A lone tryptophan, set in a β-sheet among methionine, leucine and isoleucine side chains, marked the binding site on this RusA-like resolvase. Every structure described here, and every gain, loss or tie in binding, was estimated by computation rather than measured.

Target sequence: MIVMQKFVVPGEPVSKARHRVGRRNGRIVTYSDPKMVAAEKAVAAAYRKAAVPGPPLDVPVMLLARFYCETRRRKDLDNLLKLVSDALNGVAYVDDAQVEKIAAEVHRGDPNPRSEVWVIPLADPEPNAEEAAAA

Starting minibinder, 88 residues: QIAIIRRDFGDGILVLVLAKKDGKFYARVVSKSEAAAILKRGSVNLKEYKFLTDPDDVSLVKTIFNDRGKVMKLESRLRELMDRLANQ

Structure prediction before any mutation:
């Protein structure tokens, strides 16, 4: 059985920078960006609202994404993907190491900013058994 | 073999379920709750499904079963099929 799930995250796609460093009161700190935290929650919420109920996938998966940015400013596609992939960890799949194939596009200057995402299992329990069993 | 493709265009939660049996292809649009039941049960009653005979529809669904990564490129065609099935 193959389950292919698409969901849509409304709003301007958000990038995840891995090593964020800043200063507070004259010291160097690593901190969570509230915008990134909110964006990850929005991805997970959009998935849960849209997804057919079930446990997180525990097989290899493919992640497909189209990012529609209203800004024409350059956002790195890999950082956009990182936010989505991290947000789905423990949600769509058990571990993001399961993401073995990725394809993505970014579109700029779109009046309807959003992220369109597919989560697709790369394996099923018996991919050809149903065809053979019918004989 | 059952493929479940979900439509999410902000207007509701409808699920396109694709089935293959004996070289024949079938489709049905179902609710999210029925899709969940199908996943738990692992089977469908094909008598409730539309038997696909239009060559373009057969080619589309055959491609999805053979190459899952094409689903994003073929989304417009899947949406059109889903809309036709939902509006019967």
């Amino acid at each position: 059985m193959i389950v292919m799930q698409k969901f849509v995250v409304p709003g301007e796609p958000v990038s995840k920078a891995r090593h964020r460093v800043g200063r507070r009161n004259g010291r160097i700190v690593t901190y969570s960006d509230p915008k990134m935290v909110a964006a990850e929650k929005a991805v997970a919420a959009a998935y849960r609202k849209a997804a057919v109920p079930g446990p997180p996938l525990d097989v290899p998966v493919m992640l497909l994404a189209r990012f529609y940015c209203e800004t024409r400013r350059r956002k790195d596609l890999d950082n956009l993907l990182k936010l989505v992939s991290d947000a789905l960890n423990g949600v769509a799949y058990v571990d993001d190491a399961q993401v073995e194939k990725i394809a993505a596009e970014v579109h700029r200057g779109d009046p309807n900013p959003r992220s369109e995402v597919w989560v697709i299992p790369l394996a099923d329990p018996e991919p050809n058994a149903e065809e053979a069993a019918a004989a | 073999q059952i493929a479940i493709i979900r439509r999410d265009f902000g207007d509701g939660i409808l699920v396109l379920v694709l089935a293959k049996k004996d070289g024949k292809f079938y489709a049905r649009v179902v609710s999210k709750s029925e899709a969940a039941a199908i996943l738990k049960r692992g089977s469908v009653n094909l008598k409730e499904y539309k038997f696909l005979t239009d060559p373009d529809d057969v080619s589309l669904v055959k491609t999805i079963f053979n190459d899952r990564g094409k689903v994003m490129k073929l989304e417009s065609r899947l949406r059109e099929l889903m809309d036709r099935l939902a509006n019967q």

That tryptophan was the target's Trp118. In the starting model, the binder's third helix lay across it, while the binder's first strand paired, backbone to backbone, with the target's Ile2 and Met4. The binder's first helix covered the target's Met1, Val3, Val52 and Pro53.

The first round put leucine in place of the binder's Ala3, tryptophan in place of Ala35, isoleucine in place of Ala36 and tyrosine in place of Ile64. Predicted affinity fell sharply. The original residues at 35, 36 and 64 had rested against the target's Val52, Pro53 and Met4 respectively, and the variant could not be placed reliably. Crowding by four larger side chains was plausible, but no single mutation could be blamed.

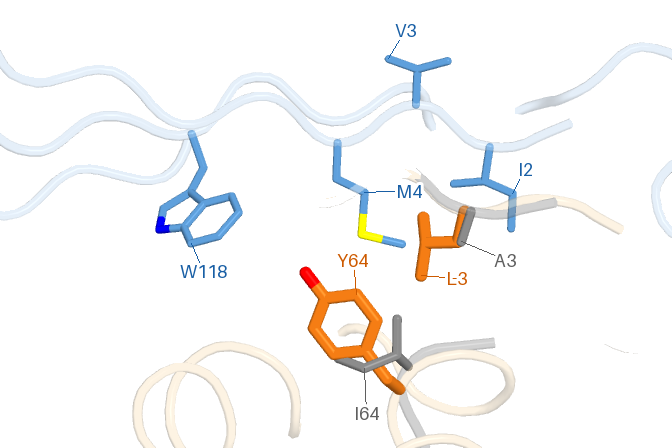
Leucine in place of Ala3 and tyrosine in place of Ile64, overlaid on the earlier pose, with old side chains gray, new ones orange and target Ile2, Val3, Met4 and Trp118 blue. Only one of the repeated predictions is pictured each time, with dashes for its possible hydrogen bonds; only those that persist from model to model count as bonds in the text.

The sequence containing valine in place of the binder's Ile5 was predicted to bind about as tightly as the start. The shorter side chain traded the target's Met4 for Trp118, one nonpolar partner for another, and was not kept.

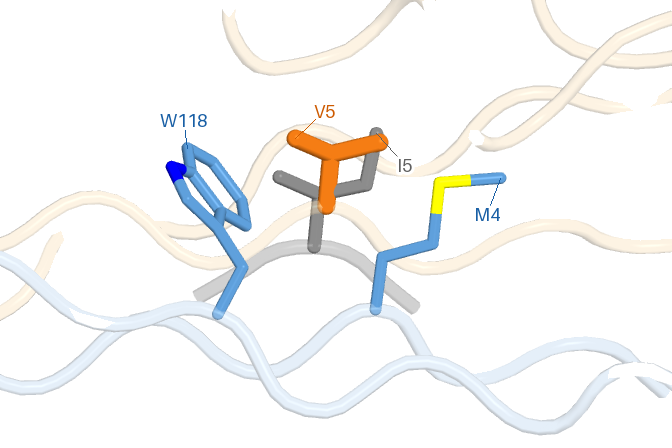
Valine in place of Ile5, with target Met4 and Trp118.

The variant with lysine in place of Ile64 behaved as a severely compromised binder in the prediction. Isoleucine had leaned on the target's Met4, whereas the variant had no dependable binding arrangement. A charge probably suited this nonpolar spot poorly, either at the interface or within the binder's own fold.

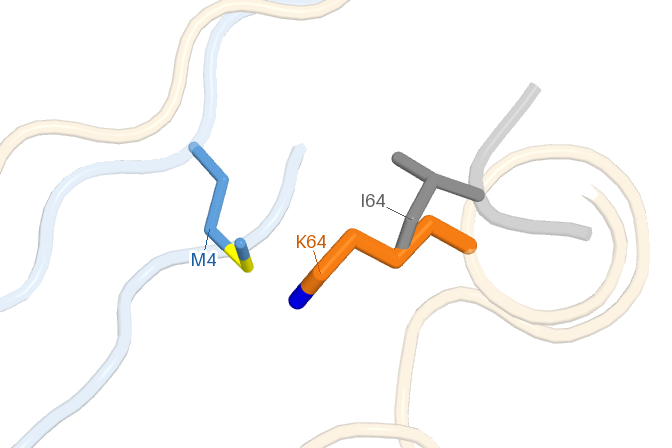
Lysine in place of Ile64, with target Met4.

Introducing tyrosine in place of the binder's Phe65 gave essentially steady predicted binding. Phenylalanine had made no lasting contact, and although tyrosine reached the target's Ile2, the extra touch apparently added little.

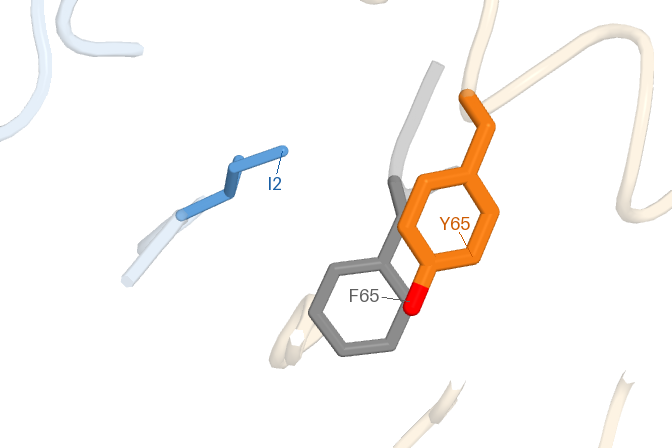
Tyrosine in place of Phe65, with target Ile2.

The next round combined tyrosine in place of both Ile4 and Leu39, leucine in place of Ser43 and aspartate in place of Arg68. According to the prediction, these made the binder far worse at holding the target. Leu39 had covered the target's Met1, Val3 and Val52. Arg68 had lain along the target's Ile2, Met4 and Ile120, hydrogen-bonded to the Pro121 backbone and formed a salt bridge with Asp124. A short, negative aspartate could hardly do the same, though with four mutations and no trustworthy complex the cause remained open.

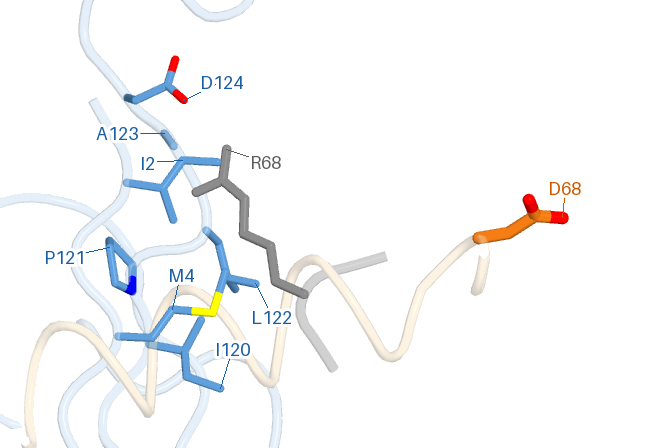
Aspartate in place of Arg68, overlaid on the earlier pose, with target Ile2, Met4 and Ile120 through Asp124.

Predicted affinity for the variant with phenylalanine in place of Lys21 stayed about the same. Neither side chain, on the binder's second strand, engaged the target consistently, which probably explained the indifference.

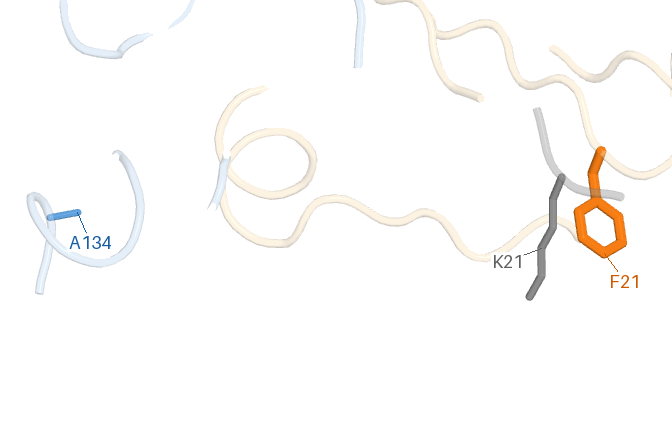
Phenylalanine in place of Lys21, with target Ala134.

The binder sequence containing threonine in place of Val15, methionine in place of Ala35, glutamine in place of Arg68 and arginine in place of Glu75 was predicted to bind more loosely. Its position on the target was uncertain. Arg68 and Glu75 had formed salt bridges with the target's Asp124 and Lys6 respectively, so losing both and setting a positive charge near Lys6 may have hurt. Methionine could also have crowded the target's Val52.

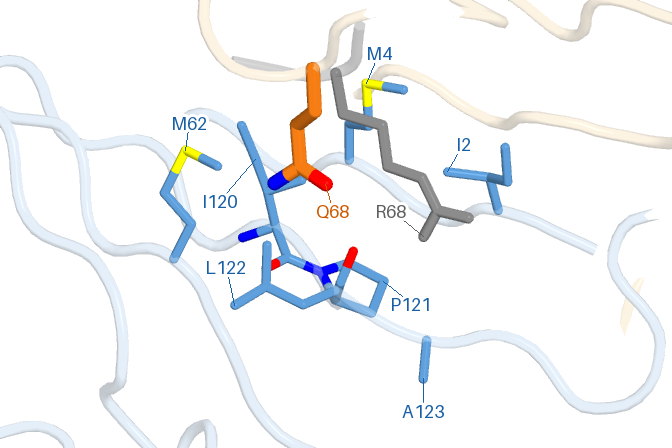
Glutamine in place of Arg68, overlaid on the earlier pose, with target Ile2, Met4, Met62 and Ile120 through Ala123.

The variant with leucine in place of Ile5 was modelled as roughly equivalent to the start, still the best design so far. Leucine only grazed the target's Met4, and the binder's Ile64 lost its contact there too, suggesting that neither contact was essential.

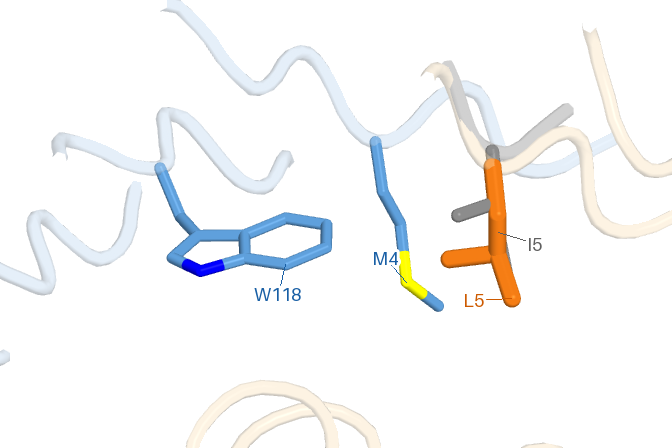
Leucine in place of Ile5, with target Met4 and Trp118.

With methionine in place of Lys32, on the binder's first helix, computed binding held about steady. Lysine had hydrogen-bonded to the backbone of the target's Lys49 and Ala51 and rested on Pro53, while methionine merely brushed Ala50. New hydrogen bonds from the binder's Arg6 to the target's Gln5 and Lys6 may have compensated.

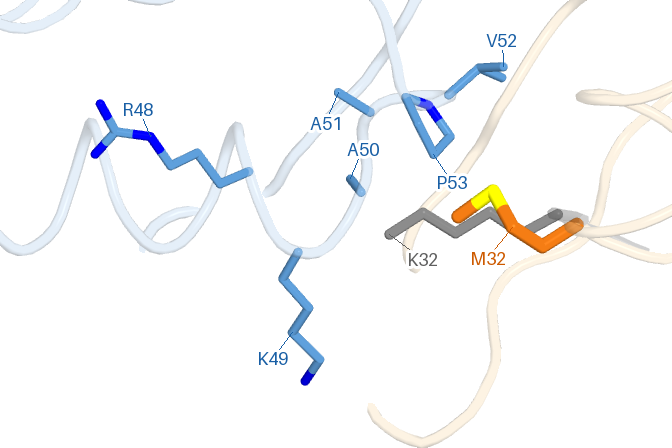
Methionine in place of Lys32, with target Arg48 through Pro53.

According to the prediction, histidine in place of Val71 made the binder worse at holding the target. Valine, on the third helix, had nestled against the target's Met4 and Trp118. No reliable complex emerged for histidine, whose polar ring was probably a poor match for that greasy surface.

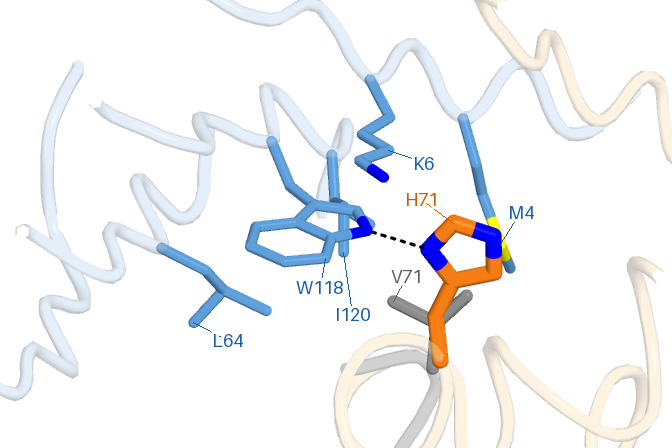
Histidine in place of Val71, with target Met4, Lys6, Leu64, Trp118 and Ile120.

Predicted affinity with phenylalanine in place of the binder's Ile5 hardly moved. The ring only skimmed the target's Met4 and Trp118, and the binder's Arg68 came away from Met4. Like valine and leucine, it seemed to be tolerated without fitting any better.

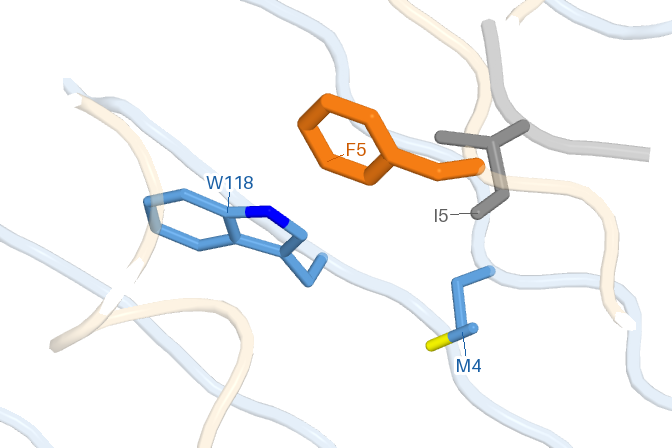
Phenylalanine in place of Ile5, with target Met4 and Trp118.

The sequence containing tyrosine in place of the binder's Val71 bound with much the same computed tightness. Tyrosine kept the target's Met4 and Trp118 and reached Ile120, while the binder's Met72 exchanged the target's Ala65 and Arg66 for Ala103. Since a large ring fitted, histidine's trouble was more likely polarity than size.

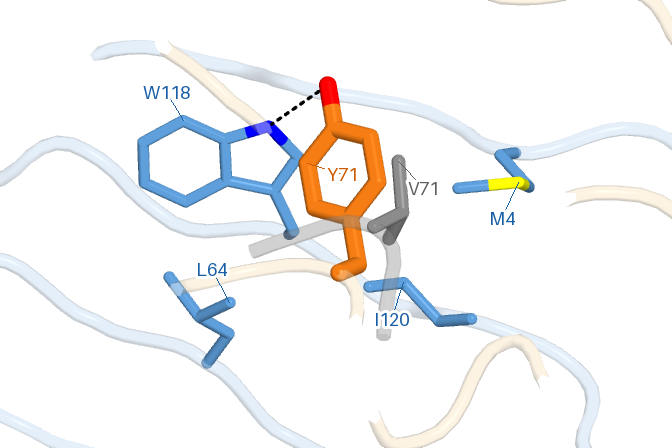
Tyrosine in place of Val71, with the old binder overlaid on the new pose beside target Met4, Leu64, Trp118 and Ile120.

The variant with alanine in place of Arg6 behaved as a greatly improved binder in the prediction and became the best design so far. Arginine had reached from the first strand to the target's Ala50, touching it and hydrogen-bonding to its backbone. Alanine gave that up, kept the backbone pairing with the target's Met4 and added pairing with Lys6. A small side chain probably let the two strands lie closer together. The binder's Arg7 now also lay against the target's Lys6, positive charge beside positive charge.

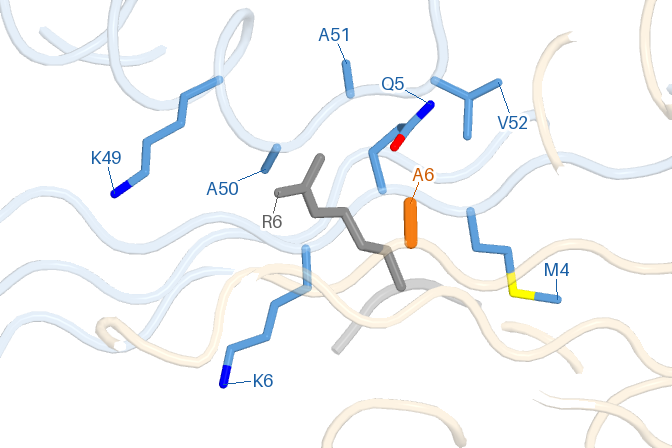
Alanine in place of Arg6, with target Met4 through Lys6 and Lys49 through Val52.

On that Ala6 background, introducing asparagine in place of the binder's Asp8 left predicted binding about level. Both side chains made only glancing contact around the target's Lys6 and Ala50, so the charge seemed to matter little. Aspartate was retained.

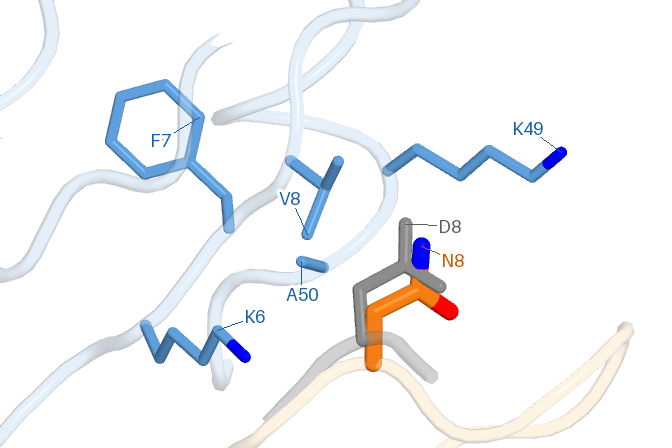
Asparagine in place of Asp8, with target Lys6, Phe7, Val8, Lys49 and Ala50.

By the prediction, isoleucine in place of Arg7 made the binder far better at holding the target, and it was carried forward with Ala6. Both side chains lay against the target's Lys6 and Trp118, but isoleucine did so without a like charge. Relief of that repulsion was the likely reason, perhaps helped by a β-branched, nonpolar residue that suits both a strand and a neighbouring tryptophan.

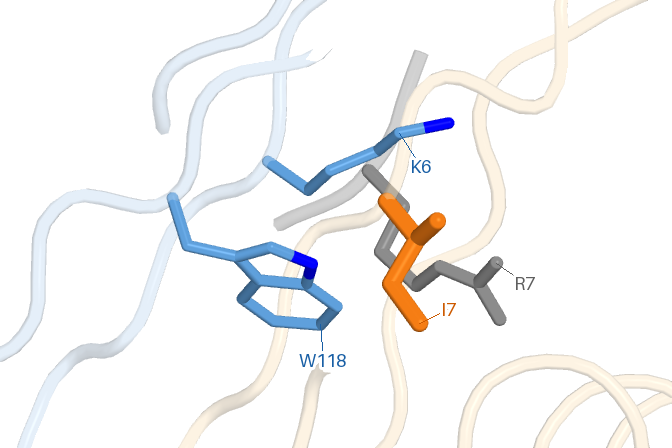
Isoleucine in place of Arg7, with target Lys6 and Trp118.

The following round put asparagine in place of the binder's Ile4, glycine in place of Ala36, leucine in place of Val71 and aspartate in place of Glu75. Predicted affinity stayed about the same, and the set was not adopted. The binder shifted, and position 4 lost its contact with the target's Val3 and its pairing with Met4 but gained a hydrogen bond to Asn128. Glycine scarcely reached the target's Pro53, leucine covered Met4, Trp118 and Ile120, and aspartate preserved the salt bridge to Lys6. Gains and losses may have cancelled.

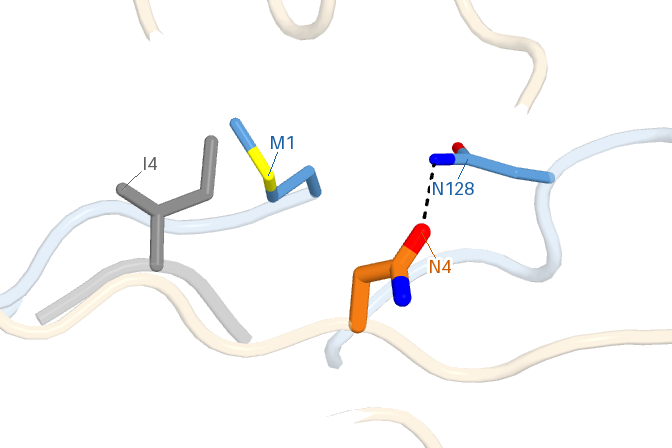
Asparagine in place of Ile4, with the old binder overlaid on the new pose beside target Met1 and Asn128.

The binder sequence containing serine in place of Gln1, asparagine in place of Asp8, glycine in place of Ile13 and aspartate in place of Ser76 was predicted to bind more tightly, and became the best design so far. The first strand slid along the target by about two residues, so that Ala6 paired with the target's Ile2 and Met4 and touched Val3. Asn8 paired with the target's Met4 and Lys6, hydrogen-bonded to Gln5 and the Ala50 backbone, and met Val52. The binder's Ser1, Gly13 and Asp76 made no persistent contact.

Ile13 had sat against the target's Lys49 and Ala50, so its removal may have made room for Asn8. Asparagine alone had been neutral, which suggested that the gain needed at least one of the other mutations, though none was tested separately.

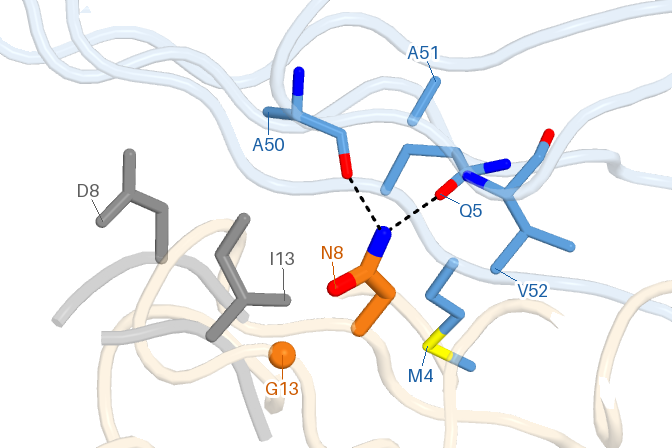
Asparagine in place of Asp8 and glycine in place of Ile13, with the old binder overlaid on the new pose beside target Met4, Gln5 and Ala50 through Val52.

The variant with aspartate in place of Ser43 behaved, in the model, much like the best design so far and was set aside. This binder loop position had no stable contact with the target before or after, so the charge presumably had little to act on.

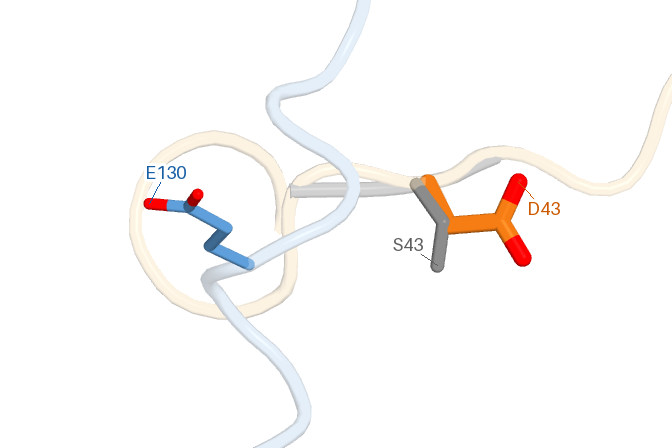
Aspartate in place of Ser43, with target Glu130.

Introducing valine in place of the binder's Ile5, now in the shifted strand, again gave about steady predicted binding. Both residues rested on the target's Ile2 and Met4, so isoleucine's extra carbon appeared dispensable. Isoleucine stayed.

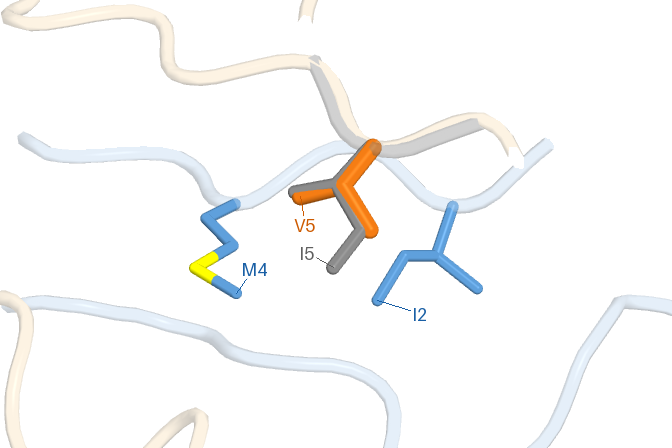
Valine in place of Ile5, with target Ile2 and Met4.

The best design overall carried serine in place of Gln1, alanine in place of Arg6, isoleucine in place of Arg7, asparagine in place of Asp8, glycine in place of Ile13 and aspartate in place of Ser76. It was predicted to bind far better than the start, with a confidently modelled interface.

Final sequence: SIAIIAINFGDGGLVLVLAKKDGKFYARVVSKSEAAAILKRGSVNLKEYKFLTDPDDVSLVKTIFNDRGKVMKLEDRLRELMDRLANQ

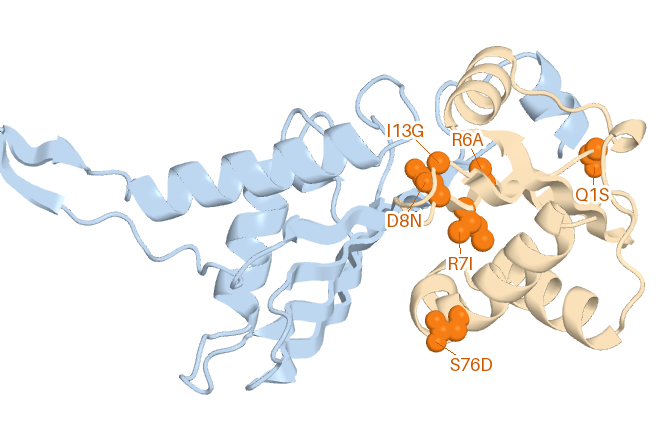
The whole final complex, with the target pale blue, the binder pale orange and side chains that differ from the start as orange spheres.

Above all, the predictions favored a binder strand paired along the target's Ile2, Met4 and Lys6. The large gains came from a small residue at binder position 6 and a nonpolar one at position 7, next to the target's Trp118, with arginine best avoided at both. Position 5 accepted every nonpolar side chain tried, while asparagine at 8 and glycine at 13 were favored as part of a group.

Around that strand, the preferred models had the binder's small Ala35 and Ala36 on the target's Val52 and Pro53, and its Leu39 on the target's Met1 and Val3. On the binder's third helix, the long Arg68 spanned the target's Ile2, Met4 and Ile120, nonpolar residues at 71 and 72 covered Trp118, and an acid at 75 met Lys6, although of these helix positions only 71 was varied alone. The predictions argued against lysine at 64, histidine at 71, and combinations that enlarged the first helix's contact residues while also replacing the binder's Ile64 or Arg68.